# Designing a minibinder against thioredoxin

Our target was a thioredoxin from Pseudomonadota.

Target sequence: MSDTTVPRFFEQFPMRRVRETVLDAVLAEPDDGLSILFLWGRDCPNCDIAKGALLLARERFQWSRVRWLHDNVYEDPAMATRFGLHGIPAFFVFCGTRKLGRITSWPSAEAFAQAIEGQLAALAPAQG

Starting binder: QEELSLEEFERLFRFFFYKFRQKLRRMRGADDDDIRRDFRRLLREFFYALSRAVSRDDAKDFLEFFAEFIDDERMRRIFLEALRDFLQQ

This is the structural model for those sequences.
Amino acid sequence: MSDTTVPRFFEQFPMRRVRETVLDAVLAEPDDGLSILFLWGRDCPNCDIAKGALLLARERFQWSRVRWLHDNVYEDPAMATRFGLHGIPAFFVFCGTRKLGRITSWPSAEAFAQAIEGQLAALAPAQG
Amino acid sequence: QEELSLEEFERLFRFFFYKFRQKLRRMRGADDDDIRRDFRRLLREFFYALSRAVSRDDAKDFLEFFAEFIDDERMRRIFLEALRDFLQQ
Repeated sequence: MSDTTVPRFFEQFPMRRVRETVLDAVLAEPDDGLSILFLWGRDCPNCDIAKGALLLARERFQWSRVRWLHDNVYEDPAMATRFGLHGIPAFFVFCGTRKLGRITSWPSAEAFAQAIEGQLAALAPAQG
Repeated sequence: QEELSLEEFERLFRFFFYKFRQKLRRMRGADDDDIRRDFRRLLREFFYALSRAVSRDDAKDFLEFFAEFIDDERMRRIFLEALRDFLQQ
């Protein structure tokens, strides 16, 4: 049986696919902003709701200091094991290799945006 | 000229997304004409709700974006055909 094709969402909201085996290396790359790891899978209505909200308001969610990463945890169970996932979608926020927090499920587009923007505001000031 | 807030758009999207999924499940095994008819009914509801808040052009754009979340190629084709026919009325 063929692997599940990647949803068209990622053509319009590009994210870097990162499997668990390389996650530490990717997070260790030089980066002065945040990384958000979007964990999803098929047959997940709340994942589809999150994708819809991200597309509808992509101008707000494509922050210049945020690197979007993603992984399909049904095709990479090690990622679900690593983070002790009990459900999807899940979003993990990193500064470098340091995990700042997680957002489980999809609370709302505004609540999600405010949480990330709060973390961005806590980073070192942008160069003037 | 009124704009919906992000929260208002998301609420509409959630409502119609779940309604669409329910209809899709109920239409498993139906032929294309029956599916098209049910999609036209759903589109009428969608468009009516959107037209209370945004322009006709914005409502059209939103409905075209909604097709992006239909992973099944057959269903997406039928949805887009129904949308085109609906907008030509």

Every structure and binding effect here was computed, and only experiments could confirm them.

## 1. Aspartate in place of Glu10

We began with aspartate in place of Glu10, in the binder's first helix. The glutamate touched the target's Ala53, Ser108 and Ala109, and hydrogen-bonded to Trp106 and the Ala109 backbone. The variant showed poorer predicted binding, and its position on the target was uncertain. Aspartate kept the charge but may have lacked the reach.

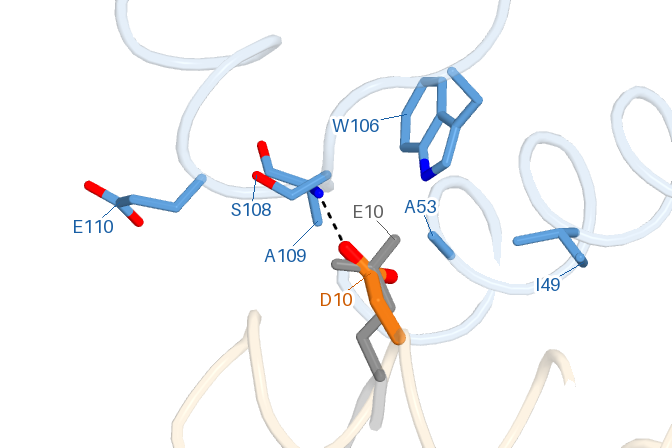
Aspartate in place of Glu10 near Trp106, Ser108 and Ala109, with the old side chain gray, the new one orange and target residues blue. Throughout, dashed lines are the polar contacts of just the one model drawn; the text follows the consensus of the predictions, so the two can differ.

## 2. Asparagine in place of Phe13

Further along that helix, Phe13 lay against the target's Ile49, Gly52 and Leu56. Predicted binding improved with asparagine here, giving us a new lead. Asparagine still touched Gly52 and Leu56 and added a hydrogen bond to the Ile49 backbone. A compact amide probably suited the backbone exposed around that glycine.

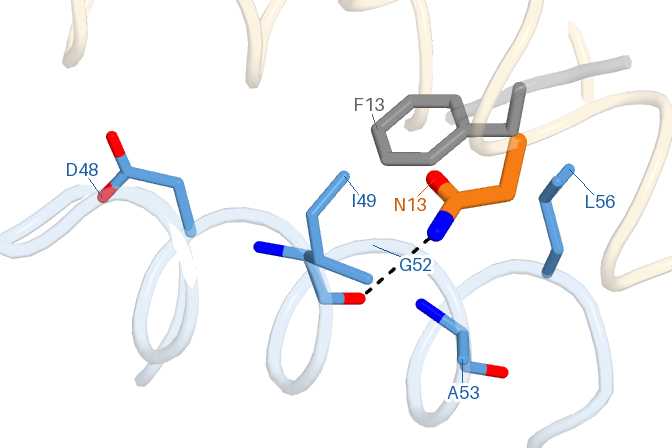
Asparagine in place of Phe13, beside the target's Ile49, Gly52 and Leu56.

## 3. Tyrosine in place of Phe62

In the binder's third helix, Phe62 met the target's Gly52, Leu55 and Leu56. Tyrosine boosted computed affinity and was carried forward. Its ring kept Gly52 and Leu56 but lost Leu55, and its hydroxyl found no target partner, so the contacts left the gain unexplained.

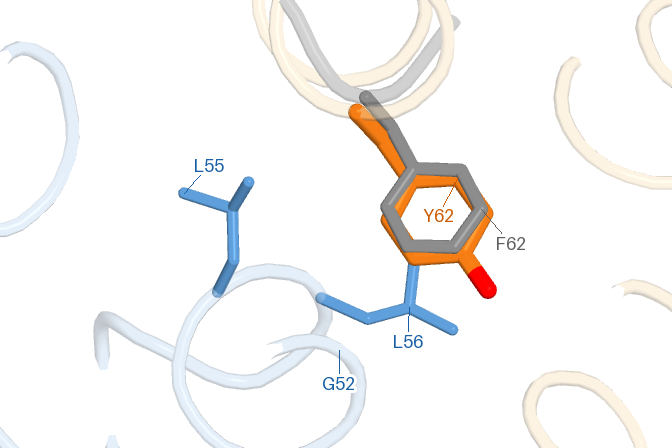
Tyrosine in place of Phe62, with the target's Gly52, Leu55 and Leu56.

## 4. Phenylalanine in place of Leu50

Leu50, in the binder's second helix, only grazed the target's Leu56. With phenylalanine, the modelled interaction was strongly disfavoured. The ring reached Leu56, but the binder's Phe9 lost its contact there, suggesting that the extra bulk disturbed a neighbour.

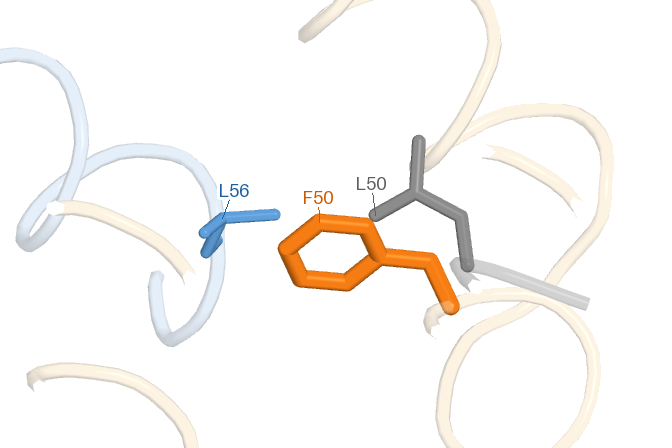
Phenylalanine in place of Leu50, near the target's Leu56.

## 5. Serine in place of Glu10

In the current lead, Glu10 touched the target's Ser108 and hydrogen-bonded to the Ala109 backbone. Relative to that lead, serine made a poorer predicted binder. It merely brushed Ala109, apparently too short to make the bond.

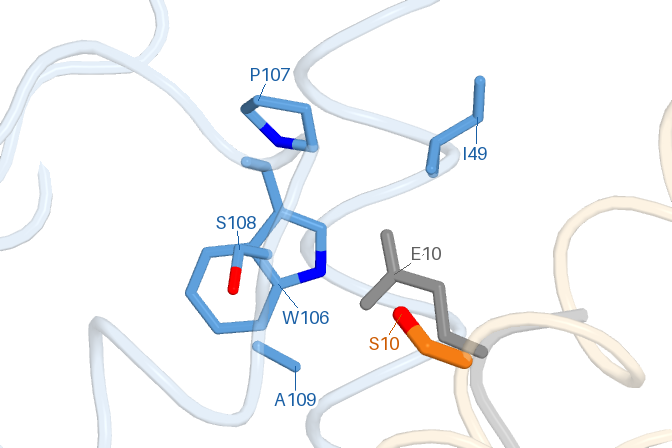
Serine in place of Glu10, near the target's Ser108 and Ala109.

## 6. Asparagine in place of Asp58

The binder's Asp58, in the third helix, formed a salt bridge with the target's Arg58 and lay near its Glu59. The asparagine variant showed better predicted binding and became the current lead. It hydrogen-bonded to both residues. Presumably a neutral amide could engage this oppositely charged pair without repelling the glutamate.

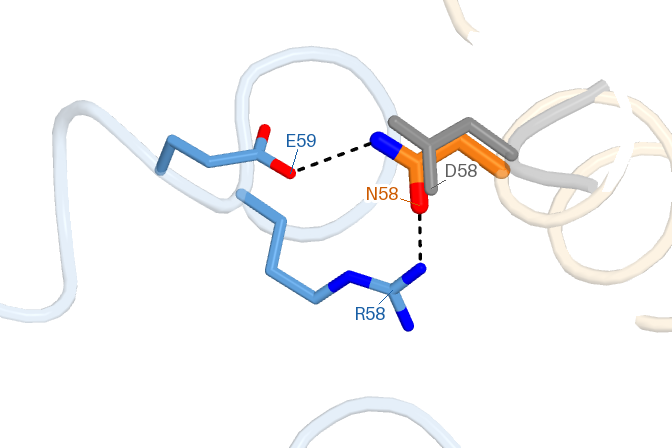
Asparagine in place of Asp58, facing the target's Arg58 and Glu59.

## 7. Alanine in place of Asp61

A turn along, the binder's Asp61 made a salt bridge with the target's Arg58 and met Gln12 through packing and a backbone hydrogen bond. Computed binding fell with alanine. Only the packing against Gln12 survived, so the lost polar interactions were the likely cost.

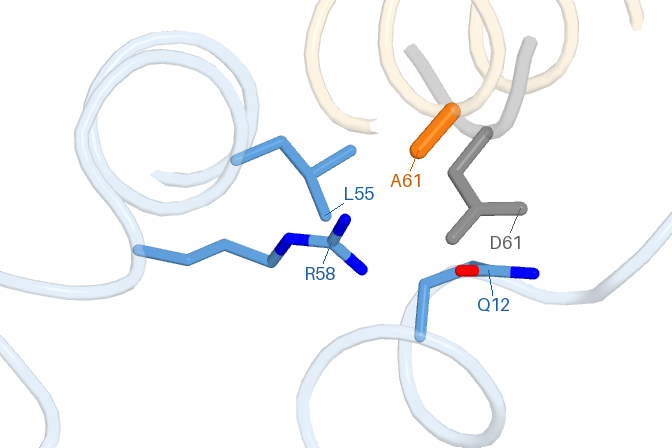
Alanine in place of Asp61, near the target's Gln12 and Arg58.

## 8. Phenylalanine in place of Glu64

Glu64, on the same binder helix, hydrogen-bonded to the target's Gln12. Phenylalanine compromised predicted affinity. The ring settled against the target's Pro7, while the binder's Glu68 lost its hold on Pro7 and the Arg8 backbone. The new nonpolar contact seemed too little compensation.

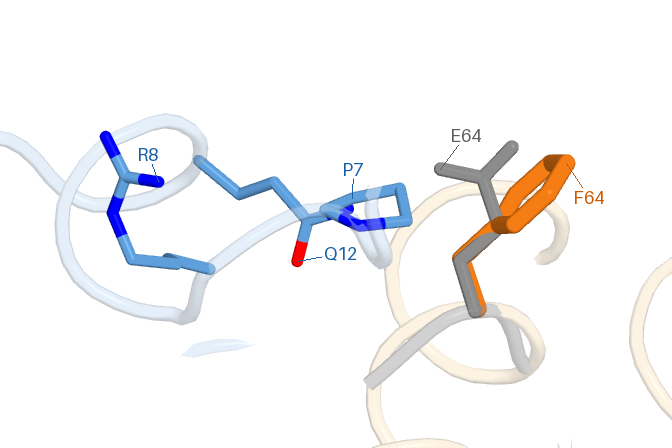
Phenylalanine in place of Glu64, with the target's Pro7, Arg8 and Gln12.

## 9. Tryptophan in place of Asn13

The binder's Asn13 now touched the target's Gly52 and Ala53 and hydrogen-bonded to the Ile49 backbone. With tryptophan, the computed interaction was heavily disfavoured. It kept that bond and lay against Ile49, Gly52 and Leu56, but the binder's Leu6 lost the target's Arg60 and Phe61. The large ring may have shifted the helix.

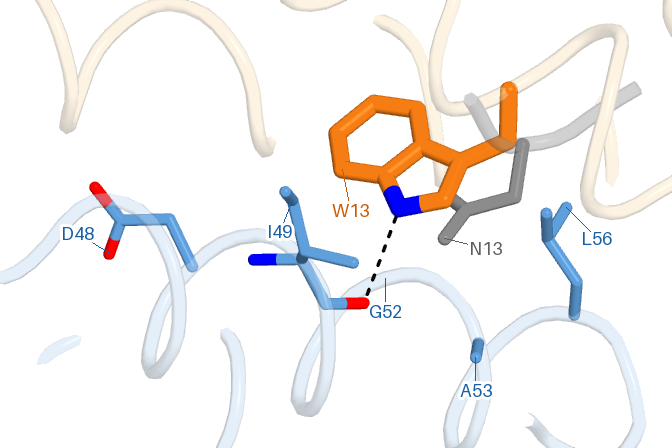
Tryptophan in place of Asn13, beside the target's Ile49, Gly52 and Leu56.

## 10. Tyrosine in place of Asn13

This step put tyrosine in place of the same asparagine, against the target's Ile49, Gly52 and Ala53. It made a far poorer predicted binder than the current lead. Yet tyrosine hydrogen-bonded to the Ile49 and Ala53 backbones and also reached Leu56. Those contacts did not explain the drop, though crowding might.

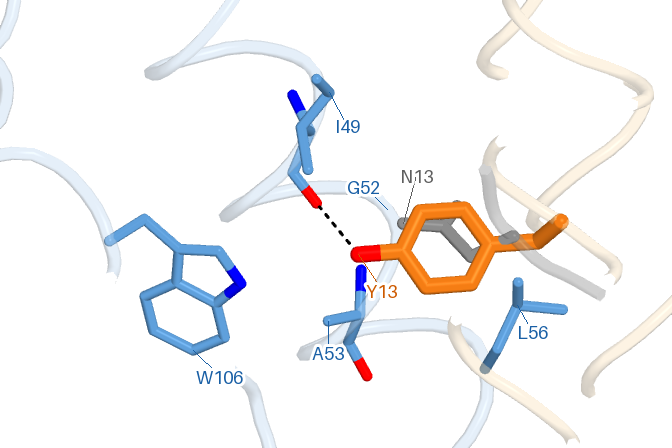
Tyrosine in place of Asn13, with the target's Ile49, Gly52, Ala53 and Leu56.

## 11. Arginine in place of Asn13

Next came arginine in place of Asn13, the binder residue bonded to the target's Ile49 backbone. The variant showed much poorer modelled binding. Arginine lost that bond and only skimmed Ile49 and Leu56. A long, charged chain probably fitted this uncharged patch badly.

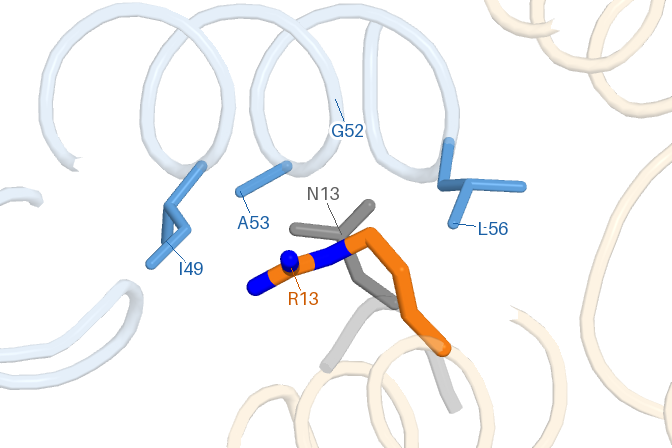
Arginine in place of Asn13, near the target's Ile49 and Leu56.

## 12. Phenylalanine in place of Glu10

The binder's Glu10 was touching the target's Ser108 and hydrogen-bonding to Trp106 and the Ala109 backbone. Predicted binding dropped sharply with phenylalanine. The ring rested on Trp106 but could make neither bond, which likely accounted for the loss.

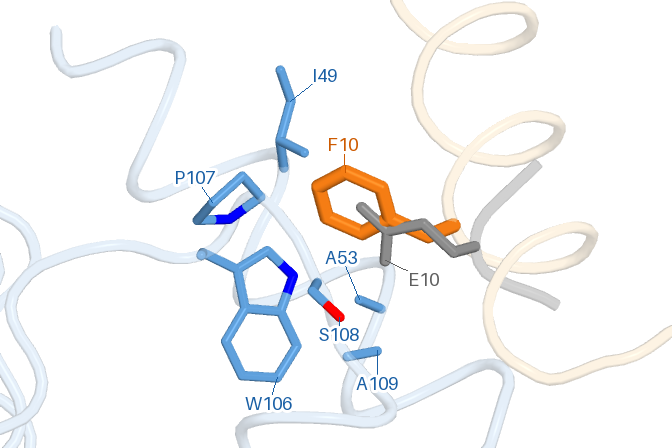
Phenylalanine in place of Glu10, near the target's Trp106, Ser108 and Ala109.

## 13. Tryptophan in place of Asn58

The binder's Asn58 hydrogen-bonded to the target's Arg58 and Glu59. Tryptophan severely compromised computed affinity. It pressed against both residues and Leu56 but made no hydrogen bonds, suggesting that this charged edge needed a polar partner more than extra surface.

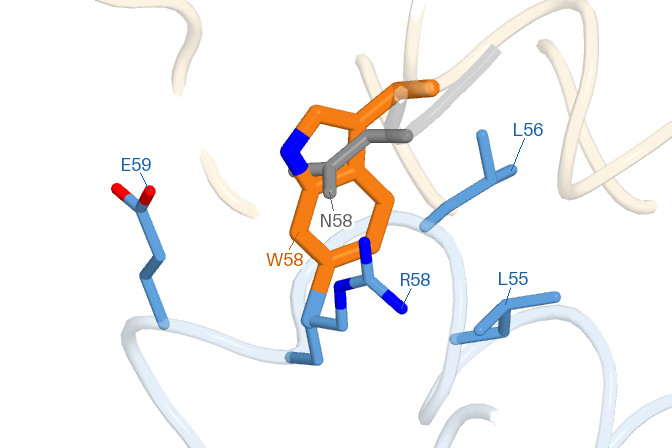
Tryptophan in place of Asn58, with the target's Leu56, Arg58 and Glu59.

## 14. Tryptophan in place of Glu68

Glu68, in the binder's third helix, touched the target's Pro7 and Arg8 and hydrogen-bonded to the backbones of Arg8 and Phe9. With tryptophan, the predicted interaction was strongly disfavoured. It covered Val6, Pro7 and Arg8, trading those bonds for one to the Pro7 backbone. A carboxylate was probably the better match for the backbone NH groups where this target helix began.

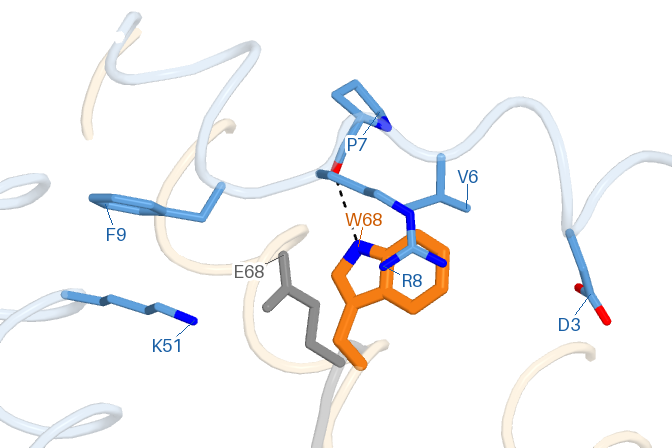
Tryptophan in place of Glu68, beside the target's Val6, Pro7, Arg8 and Phe9.

## 15. Glutamine in place of Glu10

We returned to the binder's Glu10, with its bonds to the target's Trp106 and Ala109 backbone. Glutamine made a much poorer modelled binder than the current lead. It retained only the Trp106 bond despite its similar length. Taken with the earlier swaps, this suggested that both reach and a carboxylate mattered.

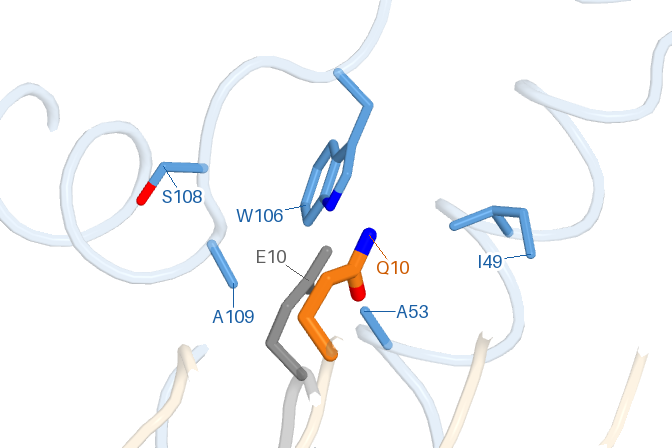
Glutamine in place of Glu10, near the target's Trp106, Ser108 and Ala109.

## 16. Threonine in place of Val54

Val54, in a binder loop, made only glancing contact with the target's Leu56. The threonine variant showed essentially unchanged predicted binding, and valine stayed. Threonine grazed Leu56 too, so a similar shape at the fringe apparently made little difference.

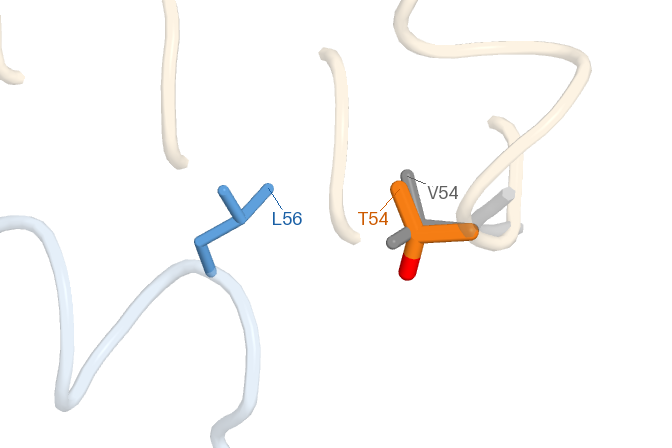
Threonine in place of Val54, near the target's Leu56.

## 17. Tyrosine in place of Phe65

Phe65, in the binder's third helix, nestled among the target's Phe9, Lys51, Gly52 and Leu55. Computed binding fell steeply with tyrosine. It kept those contacts and added a hydrogen bond to the Asp48 backbone, but the binder's Phe9 lost Leu56 and its Glu10 lost Ser108. Accommodating the hydroxyl may have nudged the binder out of position.

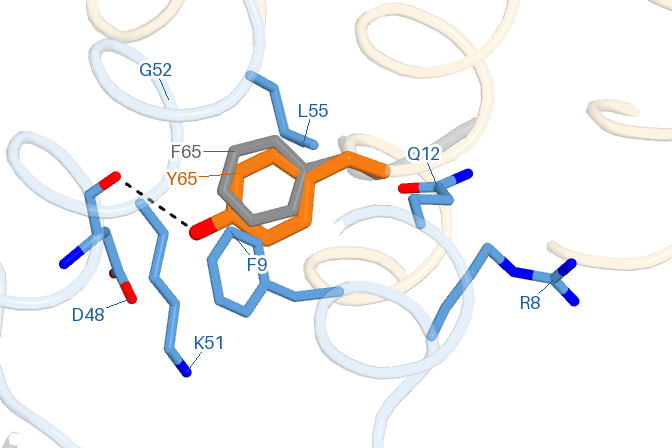
Tyrosine in place of Phe65, with the target's Phe9, Asp48, Lys51, Gly52 and Leu55.

## 18. Isoleucine in place of Leu4

Leu4, in the binder's opening loop, made a backbone hydrogen bond with the target's Arg60. Isoleucine lowered predicted affinity. It held no lasting target contact, perhaps because branching close to the backbone altered the loop's shape.

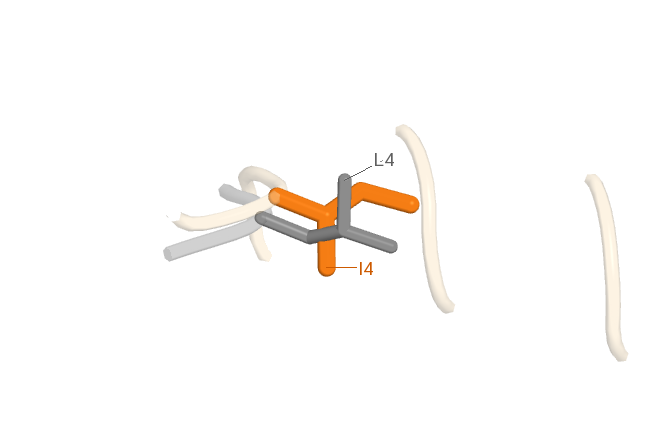
Isoleucine in place of Leu4, with no target residue near enough to be drawn.

## 19. Histidine in place of Asn13

This swap again concerned the binder's Asn13, bonded to the target's Ile49 backbone and touching Gly52 and Ala53. With histidine, the modelled interaction was heavily disfavoured. Its hydrogen bond went to the Asp48 backbone instead, and it touched Ile49 and Gly52 but not Ala53. Even a small polar ring seemed to fit less well than the amide.

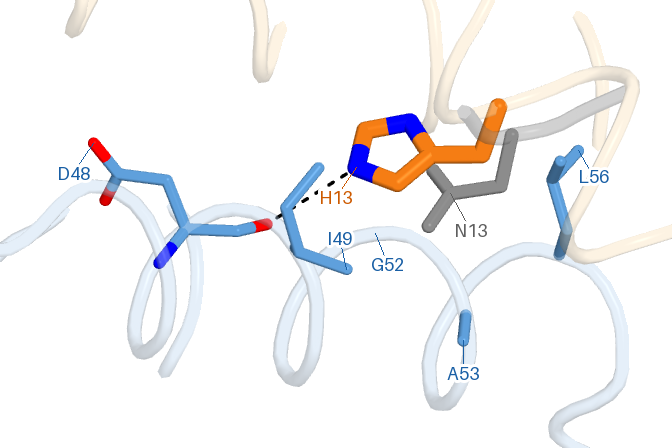
Histidine in place of Asn13, beside the target's Asp48, Ile49 and Gly52.

## The resulting design

The best design carried asparagine in place of Phe13, tyrosine in place of Phe62 and asparagine in place of Asp58. It was predicted to bind far better than the start, with a confidently modelled interface.

Final binder: QEELSLEEFERLNRFFFYKFRQKLRRMRGADDDDIRRDFRRLLREFFYALSRAVSRDNAKDYLEFFAEFIDDERMRRIFLEALRDFLQQ

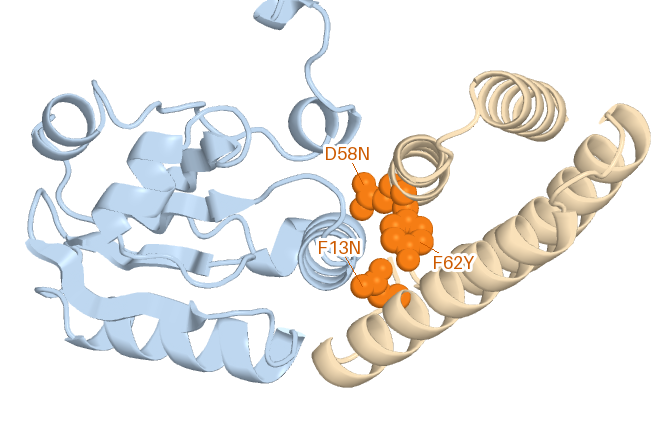
The final complex, with the target pale blue, the binder pale orange and the changed side chains as orange spheres.

## What this target wants from a binder

The predictions favoured a binder whose first and third helices covered the target's surface from Ile49 to Leu56. There they preferred a compact asparagine at binder position 13, tyrosine at 62 and phenylalanine at 65, with the binder's Phe9 and Phe17 adding nonpolar contact.

Around that centre, they favoured well-matched polar groups: the binder's Glu10 for the target's Trp106 and Ala109 backbone, neutral Asn58 for Arg58 and Glu59, Asp61 for Arg58 and Gln12, Glu64 for Gln12, and Glu68 for the Arg8 and Phe9 backbones. Leucine was preferred at binder positions 4 and 50, while 54 tolerated threonine.

They argued against shortening or neutralising Glu10, enlarging Asn13, adding a hydroxyl to Phe65, or trading the binder's hydrogen-bonding side chains for aromatic bulk, even where the larger residue touched more of the target.